# Single swaps in an antibody Fv against a Roseovarius biotin carboxyl carrier protein

The surface covered by the binder was a patch of strands and loops, rich in aspartate and glutamate and broken up by a tryptophan, a proline and a few other nonpolar residues. It belonged to the biotin carboxyl carrier protein subunit of acetyl-CoA carboxylase from an unclassified Roseovarius, and the sequence used may represent one domain of that protein. All structures and binding effects described here were predicted by computation, and none was measured.

Target sequence: MARTEITATVTGSVWEVPVSVGDSVLEGDELVVAEAMKMEIAIAATVSGTVVELRVAKDDEIEEGAVIAVIES

Starting antibody Fv: VH: EVQLVQSGAELKKPGESLKISCKASGYDFTRDRVVWVRQMPGEGLEWMGSILPSDSRARYSLSFEGRVTFSVDKSTTTAYLQWSSLKVSDSAIYYCARRSINVDDGGRLDPWGQGTLVTVSS VL: DIVMTQSPSSLSASVGDRVTITCRASQSISSYLNWYQQKPGKAPKVLIYAASRLQSGIPSRFSGSGSGSHFTLTISSLQPEDFATYYCQEGIGTLPGTFGQGTKVEIK

Structure prediction before any mutation:
Amino acid sequence: MARTEITATVTGSVWEVPVSVGDSVLEGDELVVAEAMKMEIAIAATVSGTVVELRVAKDDEIEEGAVIAVIES
Amino acid sequence: EVQLVQSGAELKKPGESLKISCKASGYDFTRDRVVWVRQMPGEGLEWMGSILPSDSRARYSLSFEGRVTFSVDKSTTTAYLQWSSLKVSDSAIYYCARRSINVDDGGRLDPWGQGTLVTVSS
Amino acid sequence: DIVMTQSPSSLSASVGDRVTITCRASQSISSYLNWYQQKPGKAPKVLIYAASRLQSGIPSRFSGSGSGSHFTLTISSLQPEDFATYYCQEGIGTLPGTFGQGTKVEIK
């Protein structure tokens, strides 16, 4: 089984986390919604699979490049 | 089949409260957003806001914040739009629509409910 | 908020005409632009999503193009059932999801 790290594409704060550990997701599903540059930006799954780690919560600060979730396919 | 079925037309007086419903079926109600859209008589479409059923968190456009409340009932897969005190200017058609959380869907609203006509008059 | 501006607000056309409607966003929305058709008394329906992708079940005479802040909807040969009001809508982010003011396409 492969594990894929999902990294933040922006620096900002976490606005919403629409998924939980254990959820099945498809490639493209929103995992984290960040507020950056006065916009809400979705950070999406790059593969289909199961969320096995979620490293951020609402209101956390995130940096571009940080791992925010891990998907196991 | 994915469907959103809205409650029937309402005739109300100013100052009355109202709660209208949007019953979802054919998809995982908890995974996609429900969006509310207003259309005043003869006017265009206005985005009112959205709610994500999984955490019941609502987002409102500035024009509607404080004017309406969105809620959901996950056990009946139903979203609600409510007013505590209606004004004549609330007379409009109100639509619910589904917005997928998948970015490949482009944030499109599909499907739409059939709309609920709300008429507020003395 | 992102302001969506459609042009023209209305137009008159004949069956068979090529019709082009434009939509401009006040800031870049990448390709997150959707087009809807609405007929009187009916809910809107999706024609084009993600700027250029044709919704399932929509005739191929409808096409969309553009990215960033300037987008077009084209009807290559207008049919009688295409007389309606058309809206663009930005789909970027979770807030806001604003609509253009609409373009009414009427029979000439």

Residues were numbered sequentially along each chain, without an antibody numbering scheme. Binder residues are marked heavy-chain or light-chain, and all others belong to the target. Each trial made one swap in the working design, meaning the best design up to that point, and was compared with it.

In the starting model, heavy-chain CDR-H3 ran alongside target residues E27 to E30, while CDR-H1 formed salt bridges with E16, D29 and E30. CDR-H2 lay over W15 and P18, and light-chain CDR-L3 reached V33, M39 and E40.

## 1. Heavy-chain I101L

Introduced into the binder, heavy-chain I101L compromised the predicted affinity. The isoleucine, in CDR-H3, had rested against E30 and shared a main-chain hydrogen bond with it. The leucine variant could not be placed reliably on the target, so its contacts were unknown. Because the two residues are nonpolar isomers, the loss may have reflected side-chain shape. The swap was discarded.

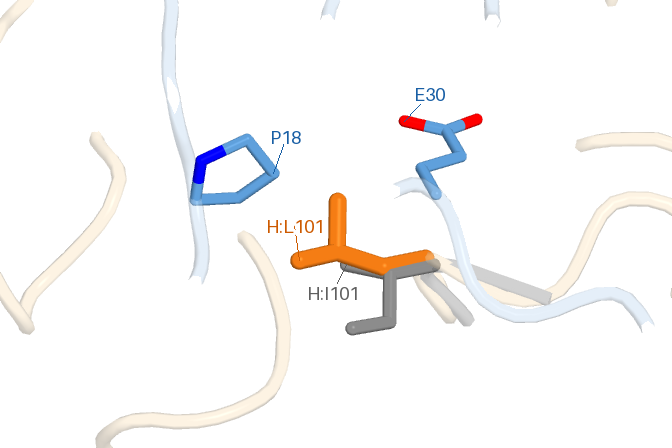
Heavy-chain I101L is shown near P18 and E30, with the old side chain in gray, the new one in orange and target residues in blue. Each close-up shows one of several predicted models, with close polar atoms joined by dashes; some don't hold up in repeat predictions, and the text doesn't count them.

## 2. Heavy-chain I101R

For the heavy-chain I101R variant, the interface was predicted to bind better. Arginine kept both the main-chain hydrogen bond and the packing with E30, and added a hydrogen bond to the backbone of P18. Elsewhere, heavy-chain R31 lost its hydrogen bond to the backbone of S24.

Arginine has a nonpolar stem that can lie against a neighbor and a charged tip that donates hydrogen bonds. That reach, together with a positive charge beside an acidic loop, probably accounted for the gain. The variant became the working design.

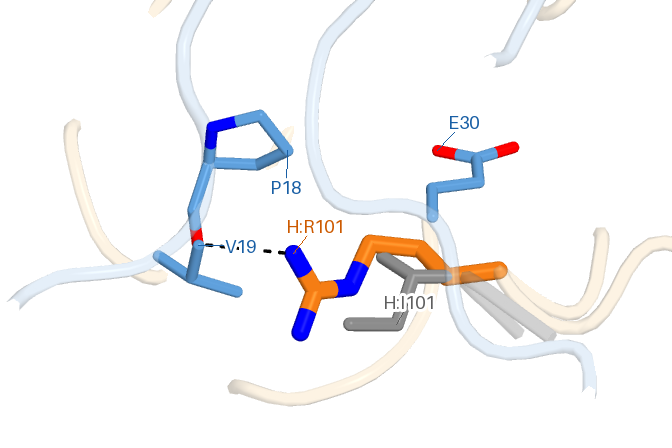
Heavy-chain I101R is shown with target residues P18, V19 and E30.

## 3. Heavy-chain R31Q

After heavy-chain R31Q, the binder was predicted to bind much more loosely. In the working design, this CDR-H1 arginine formed a salt bridge with D29. Glutamine can donate hydrogen bonds, but it is shorter and uncharged, so polarity alone appeared insufficient. The variant gave no dependable model of the complex, and the arginine was retained.

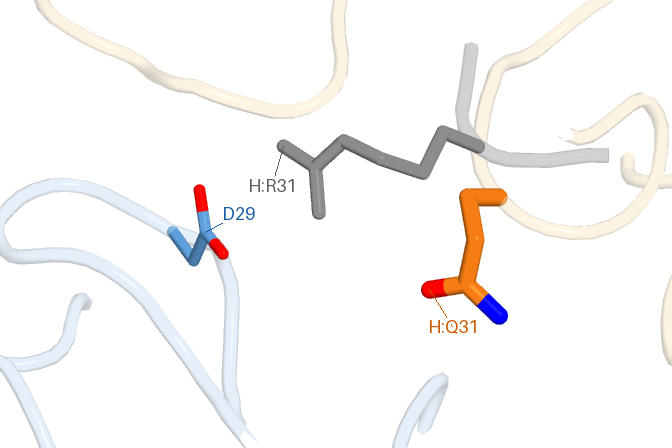
Heavy-chain R31Q is shown with target residue D29.

## 4. Heavy-chain N102T

With heavy-chain N102T, the modelled hold on the target loosened sharply. The CDR-H3 asparagine had hydrogen-bonded to D29 and to the backbone of E27 while lying against G28. No binding geometry could be established for threonine. Its short, branched side chain ends in a hydroxyl and a methyl, and probably could not span the loop as the amide had. The working design was unchanged.

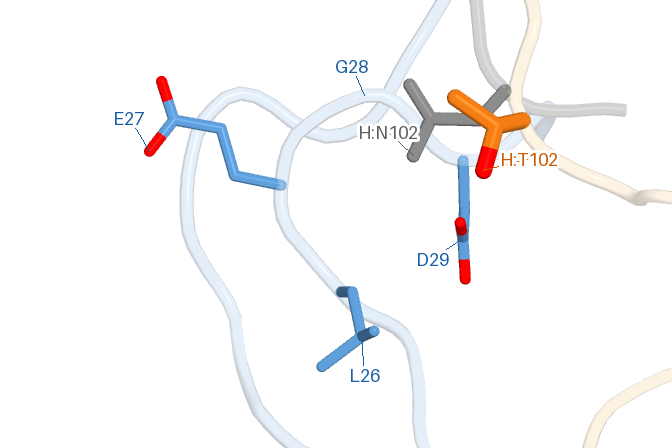
Heavy-chain N102T is shown beside target residues L26, E27, G28 and D29.

## 5. Heavy-chain R101N

All told, the heavy-chain R101N variant was predicted to bind far more weakly. Arginine had linked the backbone of P18 with E30, whereas the placement of the asparagine variant was uncertain. Asparagine can also donate hydrogen bonds, but it plausibly lacked the length and charge that suited this position. The swap was not kept.

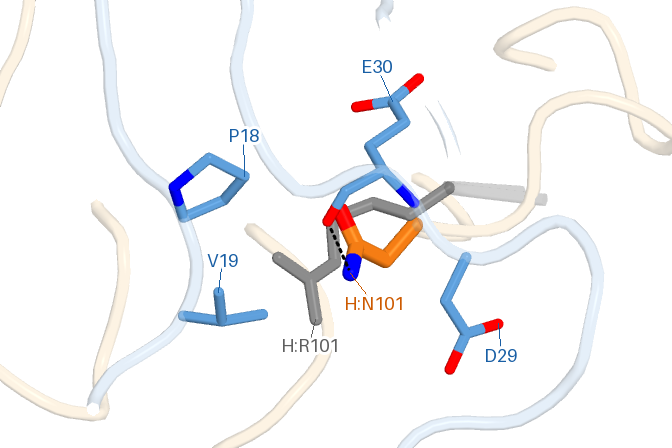
Heavy-chain R101N is shown with target residues P18, V19, D29 and E30.

## 6. Light-chain G93E

Introduced into the binder, light-chain G93E severely compromised the computed affinity. The CDR-L3 glycine had only grazed E40, and the glutamate variant yielded no trustworthy arrangement on the target. A new negative charge near E40 may have been repelled, or the loop may have needed the small size and backbone freedom of glycine. The trial did not distinguish these explanations, and glycine stayed.

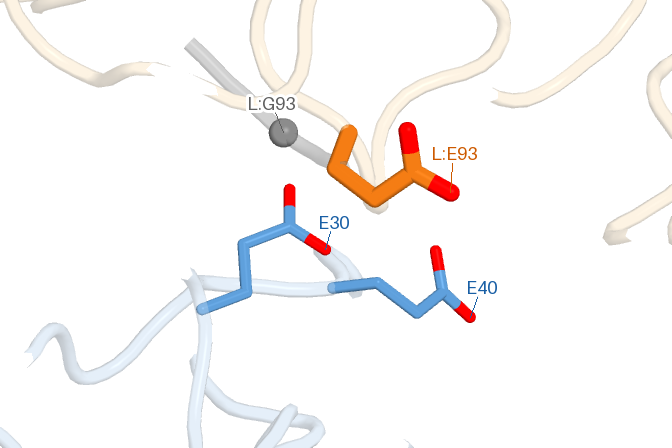
Light-chain G93E is shown near E30 and E40, with the variant laid onto the pose of the earlier design.

## 7. Light-chain T94L

For the light-chain T94L variant, the interface was predicted to bind about as well as before. In the working design, this CDR-L3 threonine touched V33 and shared a main-chain hydrogen bond with E40. Leucine made nonpolar contact with W15, V33 and E40, but the hydrogen bond was absent. Broader packing and the lost bond may have roughly cancelled. The swap was not carried forward.

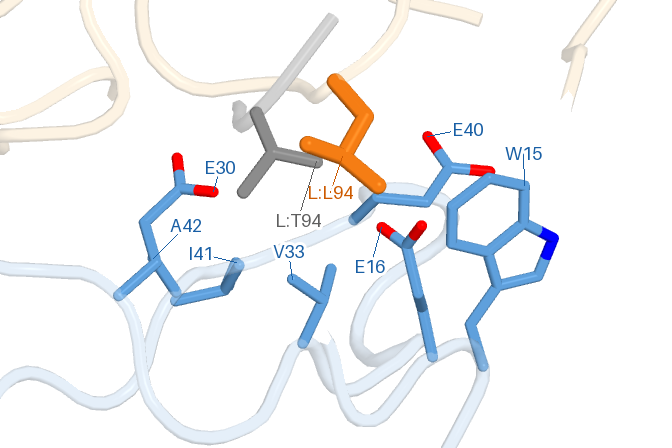
Light-chain T94L is shown among target residues W15, E16, E30, V33, E40, I41 and A42.

## 8. Heavy-chain R31A

After heavy-chain R31A, the expected binding was far looser. Alanine could not form the salt bridge with D29, and the position of the variant on the target was unresolved. Since both a polar and a small nonpolar replacement had fared badly, the long, positively charged side chain appeared to be what mattered. The arginine remained.

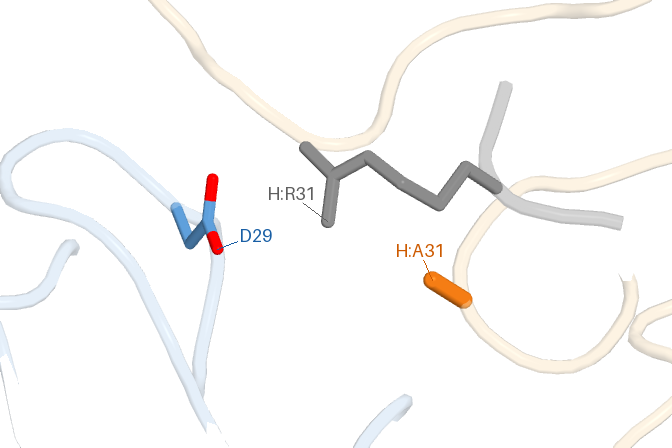
Heavy-chain R31A is shown with target residue D29.

## 9. Light-chain T94V

With light-chain T94V, the predicted hold on the target tightened. Valine preserved the contact with V33 and the main-chain hydrogen bond with E40, and it also nestled against E40 and A42. Elsewhere, heavy-chain R101 came to rest against P18.

Valine has nearly the shape of threonine, with a methyl in place of the hydroxyl. It therefore seemed to add nonpolar contact without sacrificing the backbone pairing, as the larger leucine had done. The swap joined heavy-chain I101R in the working design.

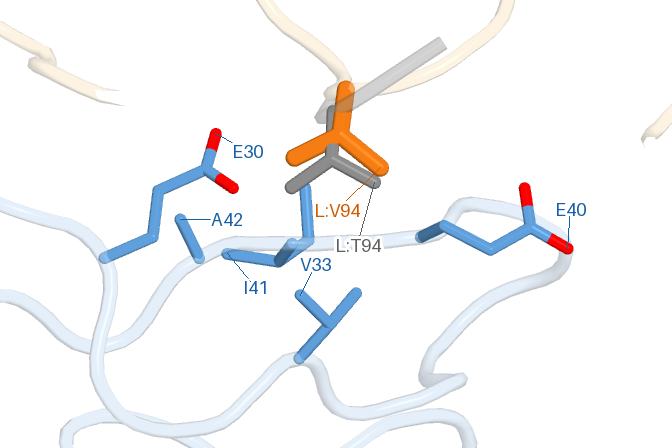
Light-chain T94V is shown with target residues E30, V33, E40, I41 and A42.

## 10. Heavy-chain S54W

All told, the heavy-chain S54W variant was predicted to bind the target more strongly. The CDR-H2 serine had made no persistent contact, whereas tryptophan lay against P18 and V19. Its broad indole ring probably covered nonpolar surface that serine was too small to reach, and such rings stack well on proline. The swap was added to the working design.

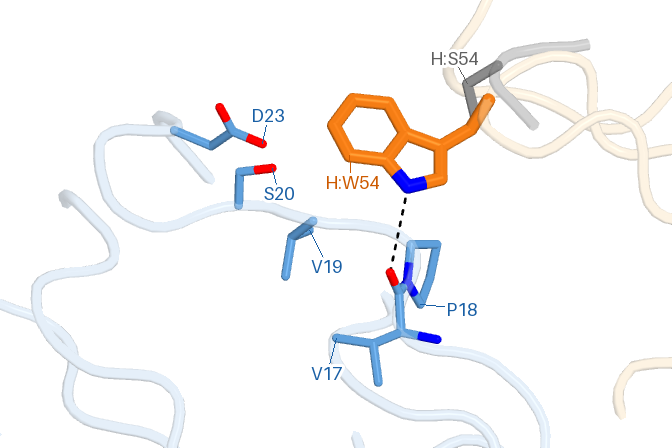
Heavy-chain S54W is shown with target residues V17, P18, V19, S20 and D23.

## 11. Heavy-chain R101L

Introduced into the binder, heavy-chain R101L greatly reduced the predicted affinity. In the current working design, the arginine lay along D29 and formed a salt bridge with it, while keeping its main-chain hydrogen bond with E30. The leucine variant could not be positioned with any certainty. Loss of the charge pair was a likely cause, and the swap was rejected.

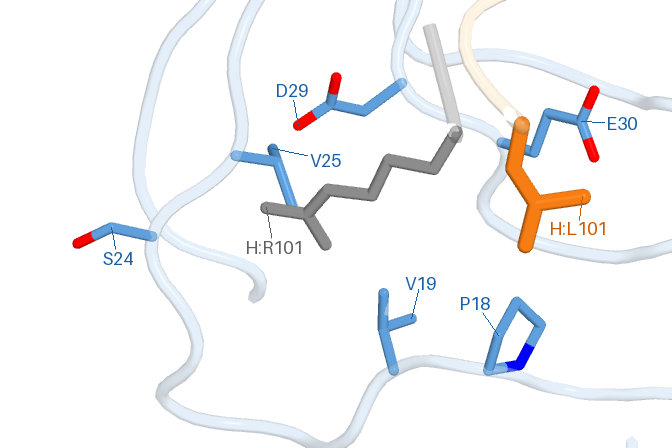
Heavy-chain R101L is shown with target residues P18, V19, S24, V25, D29 and E30.

## 12. Heavy-chain R101I

For the heavy-chain R101I variant, which restored the starting residue, the interface was predicted to bind far worse. Isoleucine kept the main-chain hydrogen bond with E30 and leaned on that residue, and light-chain V94 also gained contact with E30. The packing and salt bridge with D29, however, were gone.

Because the backbone bond survived, the loss pointed to the arginine side chain itself. This agreed with the leucine and asparagine results, and arginine was kept.

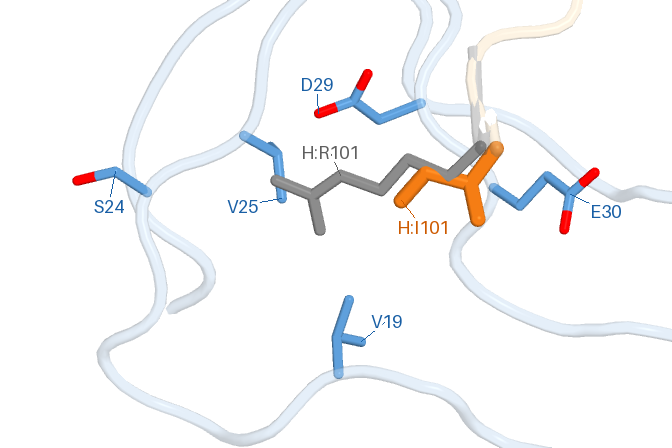
Heavy-chain R101I is shown with target residues V19, S24, V25, D29 and E30.

## 13. Heavy-chain D55G

After heavy-chain D55G, the binder was expected to bind more loosely. The CDR-H2 aspartate had touched E16, placing like charges close together, and glycine made no lasting contact with the target. Relief of that repulsion might have helped, so the contacts did not readily explain the result. Lost packing or a more flexible loop may have outweighed it. The aspartate was retained.

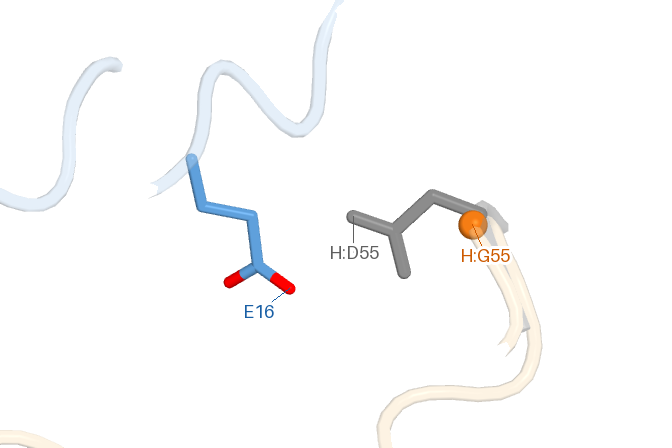
Heavy-chain D55G is shown with target residue E16.

## 14. Heavy-chain R57N

With heavy-chain R57N, the computed hold on the target was essentially unchanged. The CDR-H2 arginine had hydrogen-bonded to the backbone of W15 and lain against W15 and the similarly charged K58. Asparagine still touched W15, and it contacted and hydrogen-bonded to E16. The exchange of hydrogen-bond partners, with less packing near K58 but also less repulsion, apparently balanced out. The working design kept its arginine.

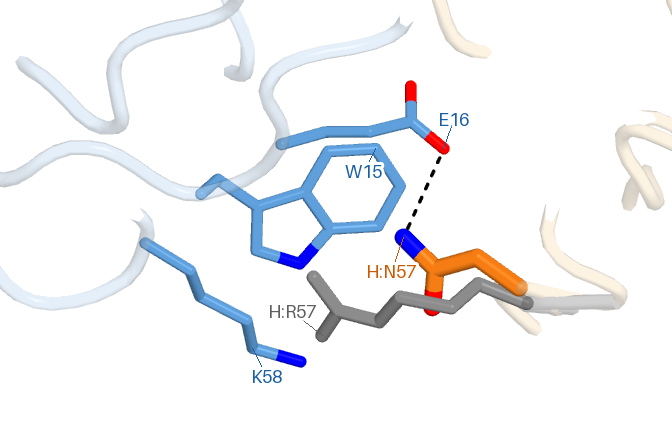
Heavy-chain R57N is shown with target residues W15, E16 and K58.

## 15. Heavy-chain N102W

All told, the heavy-chain N102W variant was predicted to bind much more weakly. Asparagine had again bridged the E27 backbone and D29 across G28, and no reliable complex was obtained with tryptophan. The poor showing of both compact threonine and bulky tryptophan suggested a need for the particular hydrogen-bonding geometry of the amide. The swap was dropped.

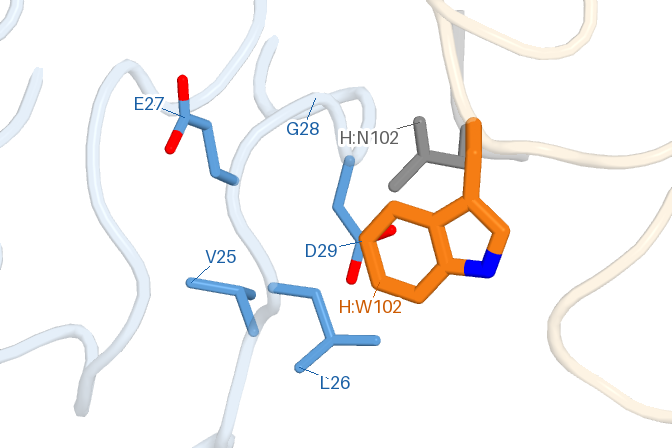
Heavy-chain N102W is shown near target residues V25 to D29, with the variant laid onto the pose of the earlier design.

## The final design and what the target favored

The best design came from trial 10 and carried heavy-chain S54W + I101R together with light-chain T94V. It was predicted to bind far better than the starting Fv, and its interface was modelled with confidence.

Final sequence: VH: EVQLVQSGAELKKPGESLKISCKASGYDFTRDRVVWVRQMPGEGLEWMGSILPWDSRARYSLSFEGRVTFSVDKSTTTAYLQWSSLKVSDSAIYYCARRSRNVDDGGRLDPWGQGTLVTVSS VL: DIVMTQSPSSLSASVGDRVTITCRASQSISSYLNWYQQKPGKAPKVLIYAASRLQSGIPSRFSGSGSGSHFTLTISSLQPEDFATYYCQEGIGVLPGTFGQGTKVEIK

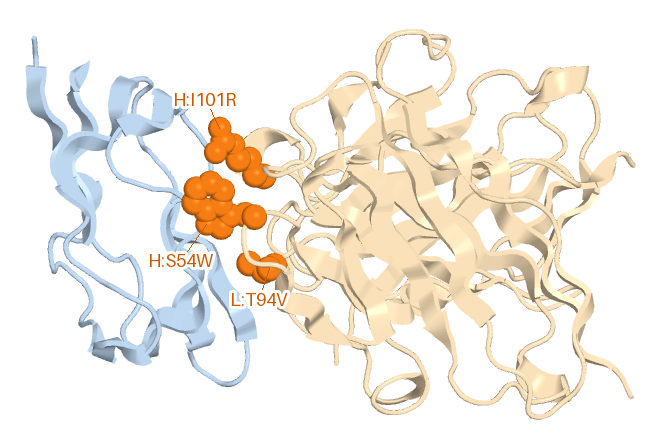
The whole final complex is shown with the target in pale blue, the binder in pale orange and the side chains that differ from the start as orange spheres.

The predictions favored long, positive side chains facing the acidic residues. Heavy-chain R101 paired with D29, while heavy-chain R31 ended up paired with D23 and hydrogen-bonded to the backbone of P18. Heavy-chain R33 paired with E16 and E30, and heavy-chain R59 with E40, although neither was varied. Along the loop from E27 to E30, the models favored asparagine at heavy-chain 102, flanked by main-chain hydrogen bonds from heavy-chain R101 and V103.

Nonpolar patches favored side chains of matching size: a large aromatic at heavy-chain 54 over P18 and V19, and a compact valine at light-chain 94 beside V33 that preserved backbone pairing with E40. Heavy-chain 57 accepted either arginine or asparagine against W15.

The predictions argued against shorter, neutral residues at heavy-chain 31 and 101, threonine or tryptophan at heavy-chain 102, and glutamate at light-chain 93. They also disfavored trimming heavy-chain D55 to glycine, despite the like charge beside it.